Student: The target is recombination protein RecR from Parabacteroides distasonis.

Target sequence: MNQRYPSALLENAVNELASLPGVGRKTALRLALYMLRRDVGYTENFAAALVALRRDVKYCKVCHNICDDEVCSICANPSRDHSLVCVVENIKEVMAIENTGQFRGVYHVLGGIISPMDGIGPGDLRIDSLVRRVAEGEVKEIILALSTTMEGDTTNFFIYRKLSGYDVRISVIARGVSIGDEIEYADEITLGRSIINRTEFNLTSSNS

Starting binder: DEEEREERREEYLEVFEELLEELEEMMEEIEEELENGEGDREERREEMRELRRILRRIRQLYMRLLRARQ

Here is the predicted structure of the unmutated complex.
């Protein structure tokens, strides 16, 4: 539907808000009008937060999780079990697993999953840095917490093969999540059980 | 550009071909162990079942990649 805006300022704001995924022009207009009802300071703080996020955010040098420092608060926490590394696709999975309160290890964020149709190969992911972490000798177990898709299984096996020369245990979270589901959508109880009841990923025929 | 995309596609195909070959080799080793009666028979059968599942899924992605851009 074409809208005749009474102001270029309003139109521009609506256009920018509507550029977001899942935000249509009707919703964008509602949001823009809401911001107009608030005082100017509200909008200034809102914009400053977004700009600061996009401009100043960092990624942990160890695990690649989003953070404010060179090393994230999880990797910097000496009370965490640094020998137990949970491998996830994105920061959303770190947040979901942390929300369960059930995991005491640290993370490794790949930044995606092997998806040839999307143009994402092994070299686009933080797999080499994971191998280097394991090679340093502190890591005793890797928990693969990737989606239960064909891409996830491919990525799991690729990582398994890249780590085959190292003395590290590899396990997969328990499959209480239906095929095609993302970890983000699992409830806290199911996700917590999946981490506790993880299954060793042991393909031993290559250990000779 | 087109040349760079084709090089990446060939790289992906090589990665998948290597993974499939390695899976097939592992399955052959387990099959020999089952024939010789070595080790825990149920454990070997479980490993074979898991390898077949992984092979099937990786092969599906490989076939999609081959059909794309043809």
């Amino acid at each position: 539907m074409n809208q005749r805006y009474p102001s270029a300022l309003l139109e521009n704001a609506v256009n920018e808000l509507a550029s977001l995924p899942g935000v249509g022009r009707k919703t964008a207009l509602r949001l823009a009008l809401y911001m107009l009802r608030r005082d100017v300071g509200y909008t200034e703080n809102f914009a400053a937060a977004l700009v600061a996020l996009r401009r100043d955010v960092k990624y942990c040098k160890v695990c690649h999780n989003i953070c404010d420092d060179e090393v994230c608060s999880i990797c910097a926490n000496p009370s965490r079990d640094h020998s137990l590394v949970c491998v996830v696709e994105n920061i959303k999975e770190v947040m979901a697993i942390e929300n369960t309160g059930q995991f005491r290890g640290v993370y490794h964020v790949l930044g995606g999953i092997i998806s040839p149709m999307d143009g994402i190969g092994p070299g686009d992911l933080r797999i080499d840095s994971l191998v280097r972490r394991v090679a340093e000798g502190e890591v005793k177990e890797i928990i693969l917490a990737l989606s239960t898709t064909m891409e996830g299984d491919t990525t799991n096996f690729f990582i398994y093969r890249k780590l085959s020369g190292y003395d590290v245990r590899i396990s997969v979270i328990a499959r209480g999540v239906s095929i095609g589901d993302e970890i983000e959508y699992a409830d806290e109880i199911t996700l917590g059980r999946s981490i506790i009841n993880r299954t060793e990923f042991n393909l031993t025929s290559s250990n000779s | 550009d087109e040349e760079e995309r084709e090089e990446r596609r060939e790289e992906y195909l090589e990665v998948f071909e290597e993974l499939l070959e390695e899976l097939e080799e592992m399955m052959e080793e387990i099959e020999e162990e089952l024939e010789n009666g070595e080790g825990d028979r149920e454990e070997r059968r479980e490993e074979m079942r898991e390898l077949r599942r992984i092979l099937r899924r990786i092969r599906q992605l490989y076939m999609r990649l081959l059909r794309a851009r043809q």

Tutor: All structures and binding outcomes here are computed predictions, not experimental measurements.

Student: The first step mutates the binder with R44->E/R57->P. What happens?

Tutor: R44 only grazes target T204. R57 lies against target T149, M150 and D153, with a salt bridge to D153 and a hydrogen bond to the T148 backbone. The pair ranks lower than the starting design, which remains the baseline. No reliable pose emerges, but proline may distort the second helix where it meets the target.

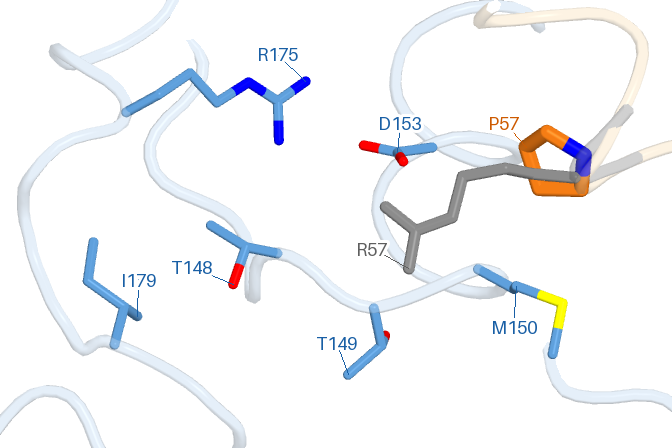
R57->P near target T148, M150 and D153, with the old side chain gray, the new one orange and target residues blue. Only one of the repeated predictions is pictured each time, with dashes for its possible hydrogen bonds; the description keeps to bonds found in a majority of the models.

Student: What about E22->R/I54->E?

Tutor: E22 forms a salt bridge with target R161, and I54 rests against target F157 and F201. Predicted affinity falls sharply, and the binder cannot be placed with confidence. Either mutation could be responsible: one brings positive charges together, while the other pushes a carboxylate against aromatic rings.

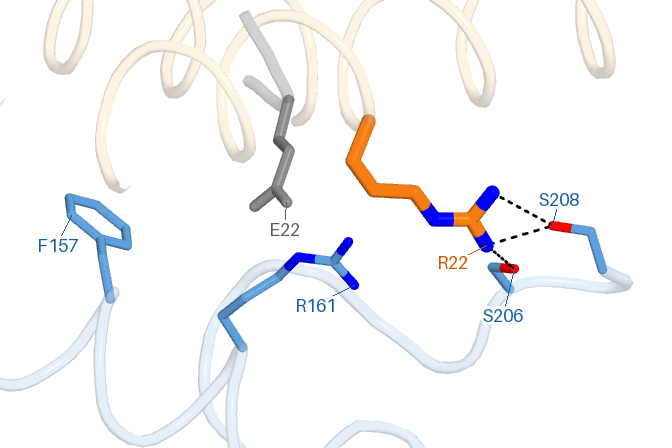
E22->R beside target F157 and R161.

Student: And F16->H alone?

Tutor: F16, on the first helix, contacts target P116 and T154. The mutation is predicted to be damaging. There is no dependable pose to inspect, though the smaller, more polar histidine probably suits the target's proline ring less well.

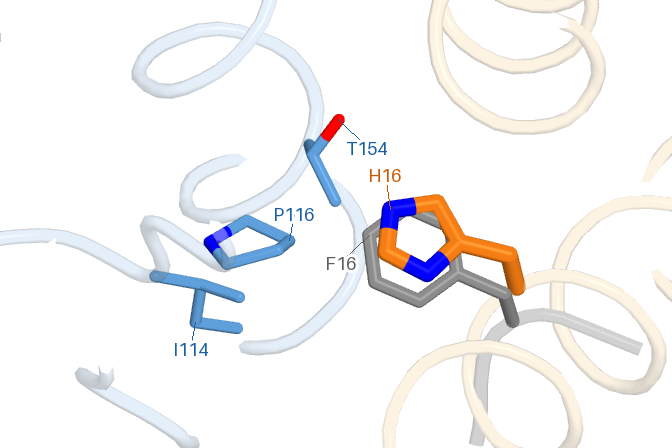
F16->H near target I114, P116 and T154.

Student: How does E29->F/L51->Q fare?

Tutor: E29 just brushes target S206, while L51 sits against target L203. This step is computed to be unfavorable, and its binding geometry is uncertain. Glutamine may spoil a hydrophobic leucine pairing, but its effect cannot be separated from that of F29.

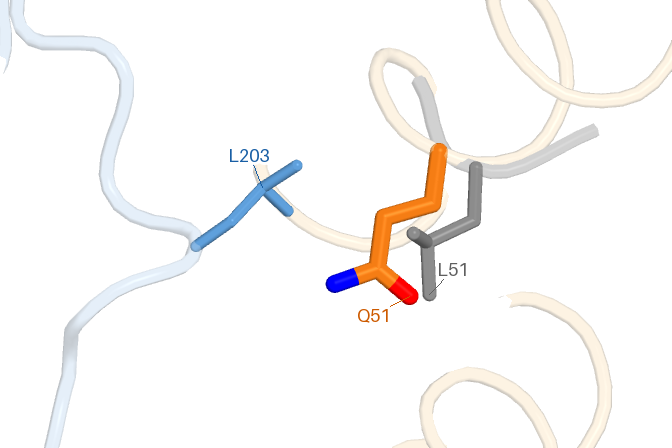
L51->Q beside target L203.

Student: What comes of Y12->F/V15->I/F16->V/R57->K?

Tutor: Y12 covers target P116, G119 and G121 and hydrogen-bonds to the G119 backbone. V15 meets target P122 and F158, and F16 and R57 sit as described. The combination ranks lower. F12 loses the hydrogen bond but adds target I120, I15 keeps the same partners, and K57 retains the salt bridge. V16 has no consistent contact, so losing that ring is a plausible cause, although contacts also shift elsewhere.

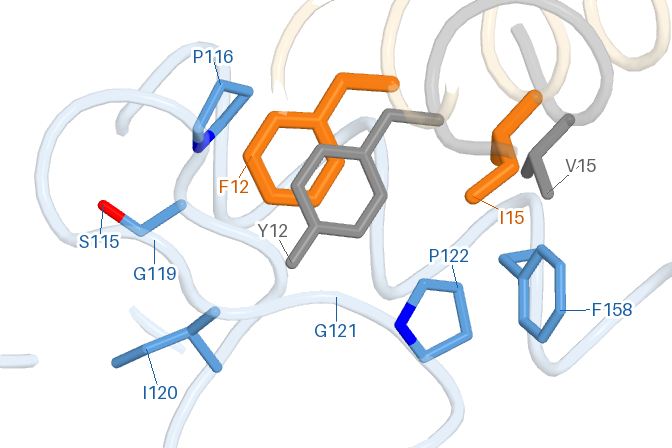
Y12->F/V15->I among target P116, G119, I120, P122 and F158.

Student: What does E50->G do?

Tutor: E50, on the second helix, only skims target F201 and L203. Predicted affinity falls. Glycine hardly reaches L203, binder M26 loses L203, and binder I54 loses F201, though binder R8 gains a hydrogen bond to target G119. A flexible residue without a side chain may loosen the surrounding packing.

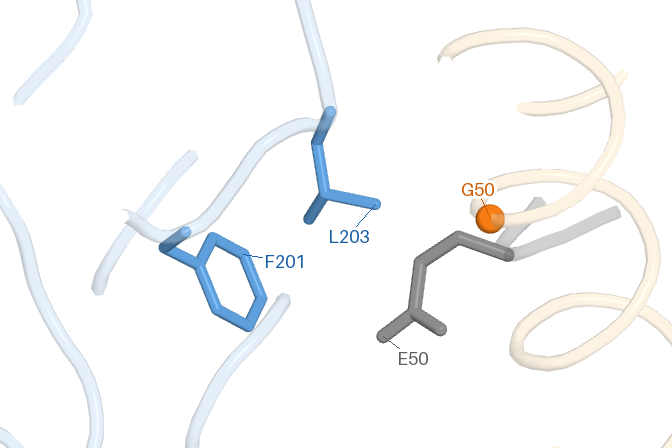
E50->G near target F201 and L203.

Student: And E50->P, replacing that same glutamate?

Tutor: It is predicted to be tolerated, ranking about level, so the baseline stays. P50 settles against target L203, and binder R64 picks up target M150. Proline's nonpolar ring may supply packing that glycine cannot, offsetting its usual cost in a helix.

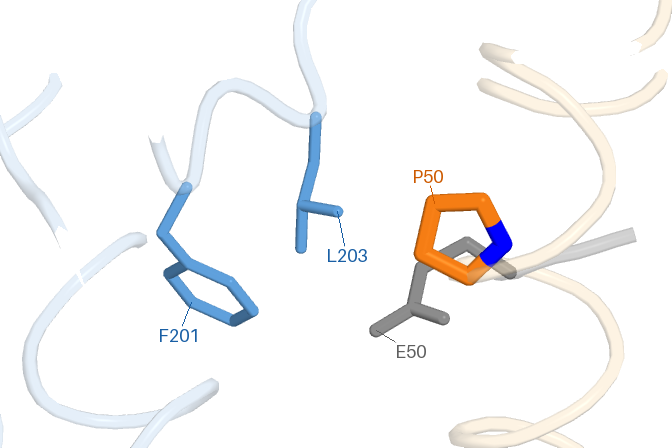
E50->P near target F201 and L203.

Student: What about R8->M/E22->S/M26->I/E29->Q?

Tutor: Along the first helix, R8 and E22 form salt bridges with target D124 and R161 respectively. M26 contacts target F157 and L203, and E29 grazes target S206. The set is computed to be unfavorable and yields no trustworthy pose. Removing the salt bridges is a reasonable suspect, but no mutation is isolated.

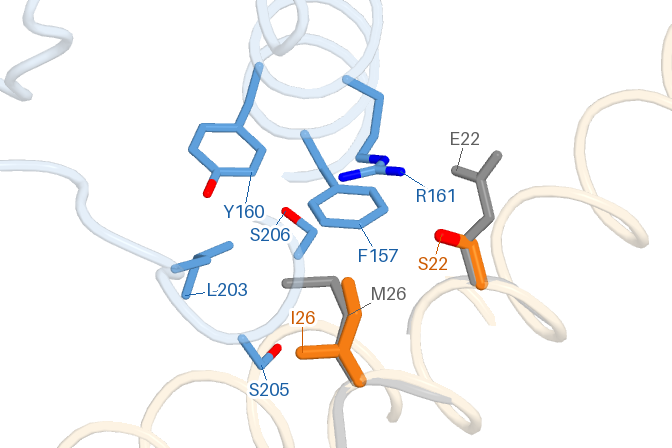
M26->I/E22->S near target F157, R161 and L203, with the variant laid onto the earlier pose.

Student: How about F16->Y/L61->F?

Tutor: F16 touches target P116 and T154, and L61 touches target M150 and E151. Predicted affinity is essentially unchanged, and neither mutation is kept. The binder adopts a different pose, with Y16 on P116 and F61 on M150, so this says little about how those rings fit the original arrangement.

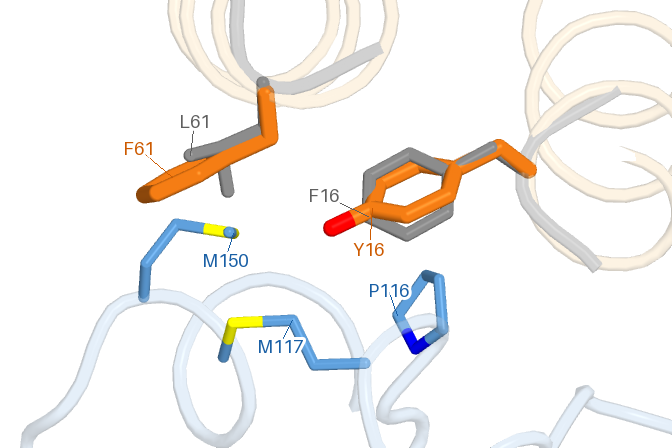
F16->Y/L61->F near target P116, M117 and M150, with the old binder laid onto the new pose.

Student: What follows from Y12->W/L23->H/R57->Q/I58->V?

Tutor: Y12 lies on the target loop around G119, and R57 pairs with target D153. L23 and I58 both meet target F157, with I58 also touching T154. This step ranks far lower. Without a credible pose the cause is open, but tryptophan may crowd the loop, and histidine may be too polar beside F157.

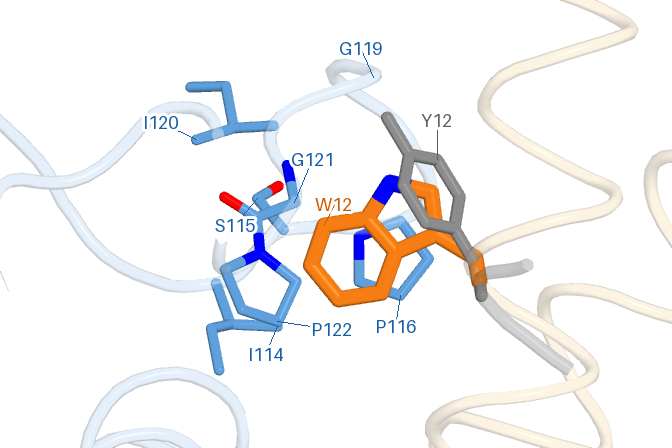
Y12->W near target P116, G119, I120 and G121.

Student: And E29->Q/I58->F?

Tutor: E29 is peripheral, near target S206, whereas I58 fits against target T154 and F157. The pair is predicted to be severely damaging. No clear placement results; the likeliest explanation is that phenylalanine is too bulky for this central position.

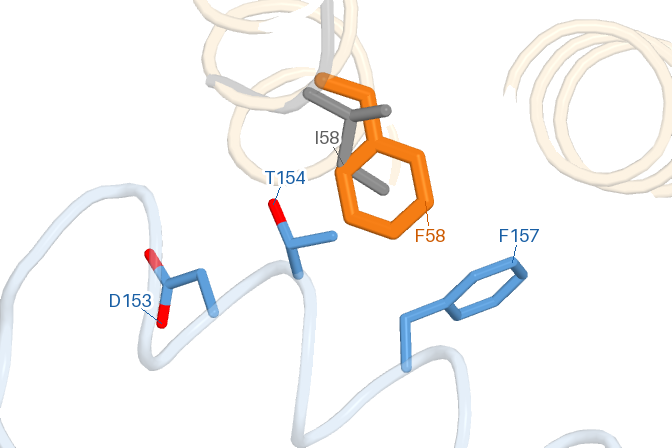
I58->F near target D153, T154 and F157, with the variant laid onto the earlier pose.

Student: Where does E29->D/R57->N land?

Tutor: These replace the glutamate near target S206 and the arginine spanning target T148, T149, M150 and D153. The ranking hardly moves, and the baseline stands. D29 makes no lasting contact, while N57 lies against M150 and D153 and hydrogen-bonds to the latter. The salt bridge at position 57 therefore seems dispensable.

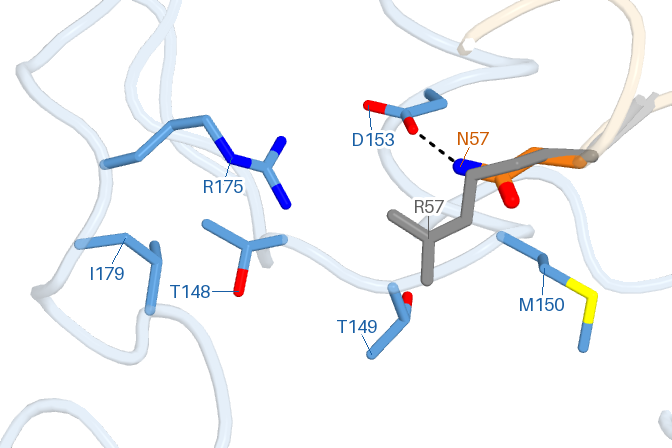
R57->N near target T148, M150 and D153.

Student: What about R57->H, replacing that arginine alone?

Tutor: Predicted affinity rises, and this becomes the baseline. H57 contacts target M150 and D153, hydrogen-bonding to D153, and binder R8 gains a hydrogen bond to the target G119 backbone. Asparagine has the same partners, so the local contacts don't explain the gain. Perhaps the compact, rigid ring fits more snugly.

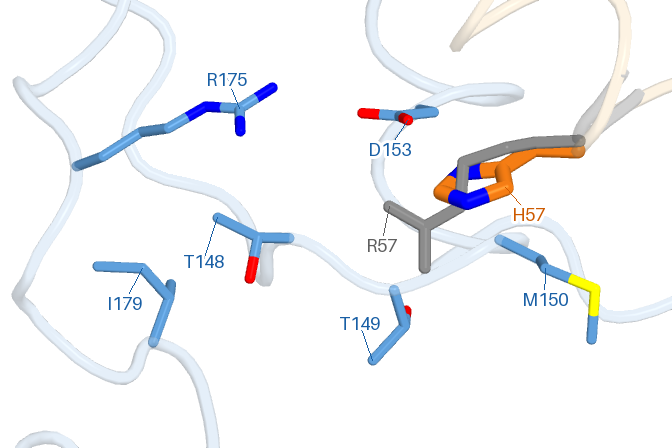
R57->H near target T148, M150 and D153.

Student: How does R64->Q compare with that baseline?

Tutor: R64, late in the second helix, leans on target M150. The mutation is predicted to be tolerated, with no real gain, and is not carried forward. Q64 touches target M117 instead, apparently an even trade between methionines.

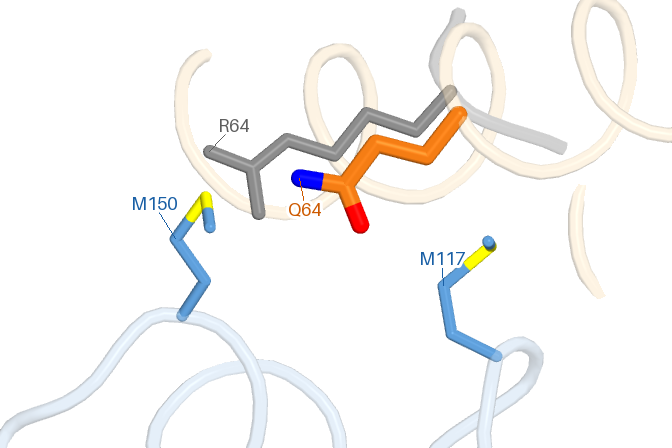
R64->Q with target M117 and M150.

Student: And Y12->F/V15->F?

Tutor: Y12 still covers target P116, G119 and G121 and hydrogen-bonds to G119, while V15 now touches only target F158. The pair is predicted to be advantageous and joins H57 in the baseline. F12 gives up the hydrogen bond and adds target I120, F15 reaches target I114, P122 and F158, and binder M26 gains target R161. The larger F15 plausibly fills a hydrophobic hollow, though neither mutation is tested alone.

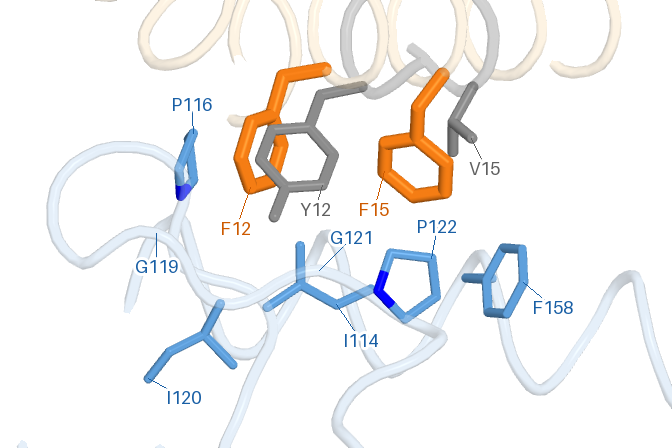
Y12->F/V15->F among target I114, P116, I120, P122 and F158.

Student: What happens with M26->I/E47->Q/E50->M/I58->V?

Tutor: In this baseline, M26 touches target F157, R161 and L203, and E47 touches L203. E50 forms a salt bridge with target R175, and I58 meets target T154 and F157. The step is computed to be favorable, and all four mutations are kept.

I26 holds the same partners, Q47 hydrogen-bonds to the target backbone at N202 and T204, and M50 exchanges the salt bridge for packing against target F201 and L203. V58 retains only T154. Elsewhere, binder E22 gains target F157 and binder E33 gains target S205, while binder L19 loses target F158. A closer fit to the target's C-terminal loop may explain the result, but the credit belongs to the set.

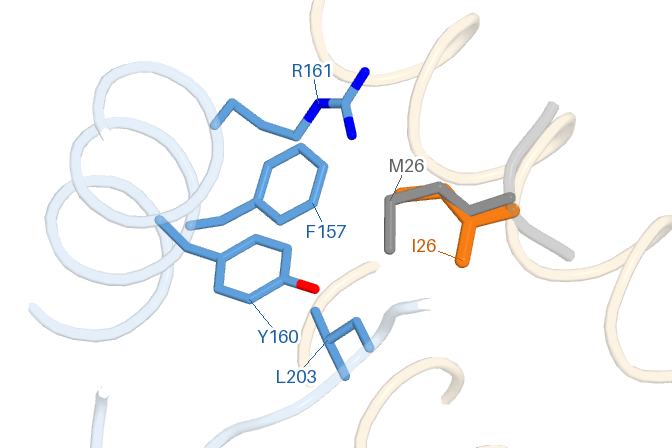
M26->I near target F157, R161 and L203.

Student: Which design is best overall?

Tutor: The one carrying Y12->F/V15->F/M26->I/E47->Q/E50->M/R57->H/I58->V. It ranks far higher than the start, and its interface is predicted with confidence.

Final binder: DEEEREERREEFLEFFEELLEELEEIMEEIEEELENGEGDREERREQMRMLRRILRHVRQLYMRLLRARQ

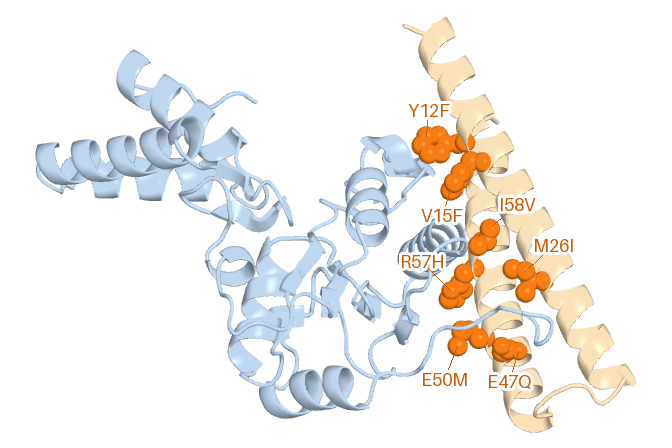
The final complex, with the target pale blue, the binder pale orange and side chains that differ from the start as orange spheres.

Student: So what does this target want from a binder?

Tutor: The predictions favor aromatic rings at binder positions 12, 15 and 16, facing the target's I114 to P122 stretch, T154 and F158. They favor aliphatic side chains at 19, 23, 26, 54 and 58 around target F157 and T154, and nonpolar ones at 50 and 51 by the loop bearing target F201 and L203.

Around that core, the preferred design has histidine at 57 for target D153, glutamine at 47 for the loop backbone, and R8 and E22 opposite target D124 and R161. Among the retained mutations, only H57 shows its benefit alone. F12, I26 and V58 each appear in both higher- and lower-ranking sets, so a combination's result is no verdict on each member.

The predictions argue against histidine at 16 and glycine at 50. Less certainly, because other mutations accompany them, they also disfavor valine at 16, polar residues at 23, 51 or 54, proline at 57, a bulky ring at 58, and removing or reversing the charges that pair with target D124 and R161.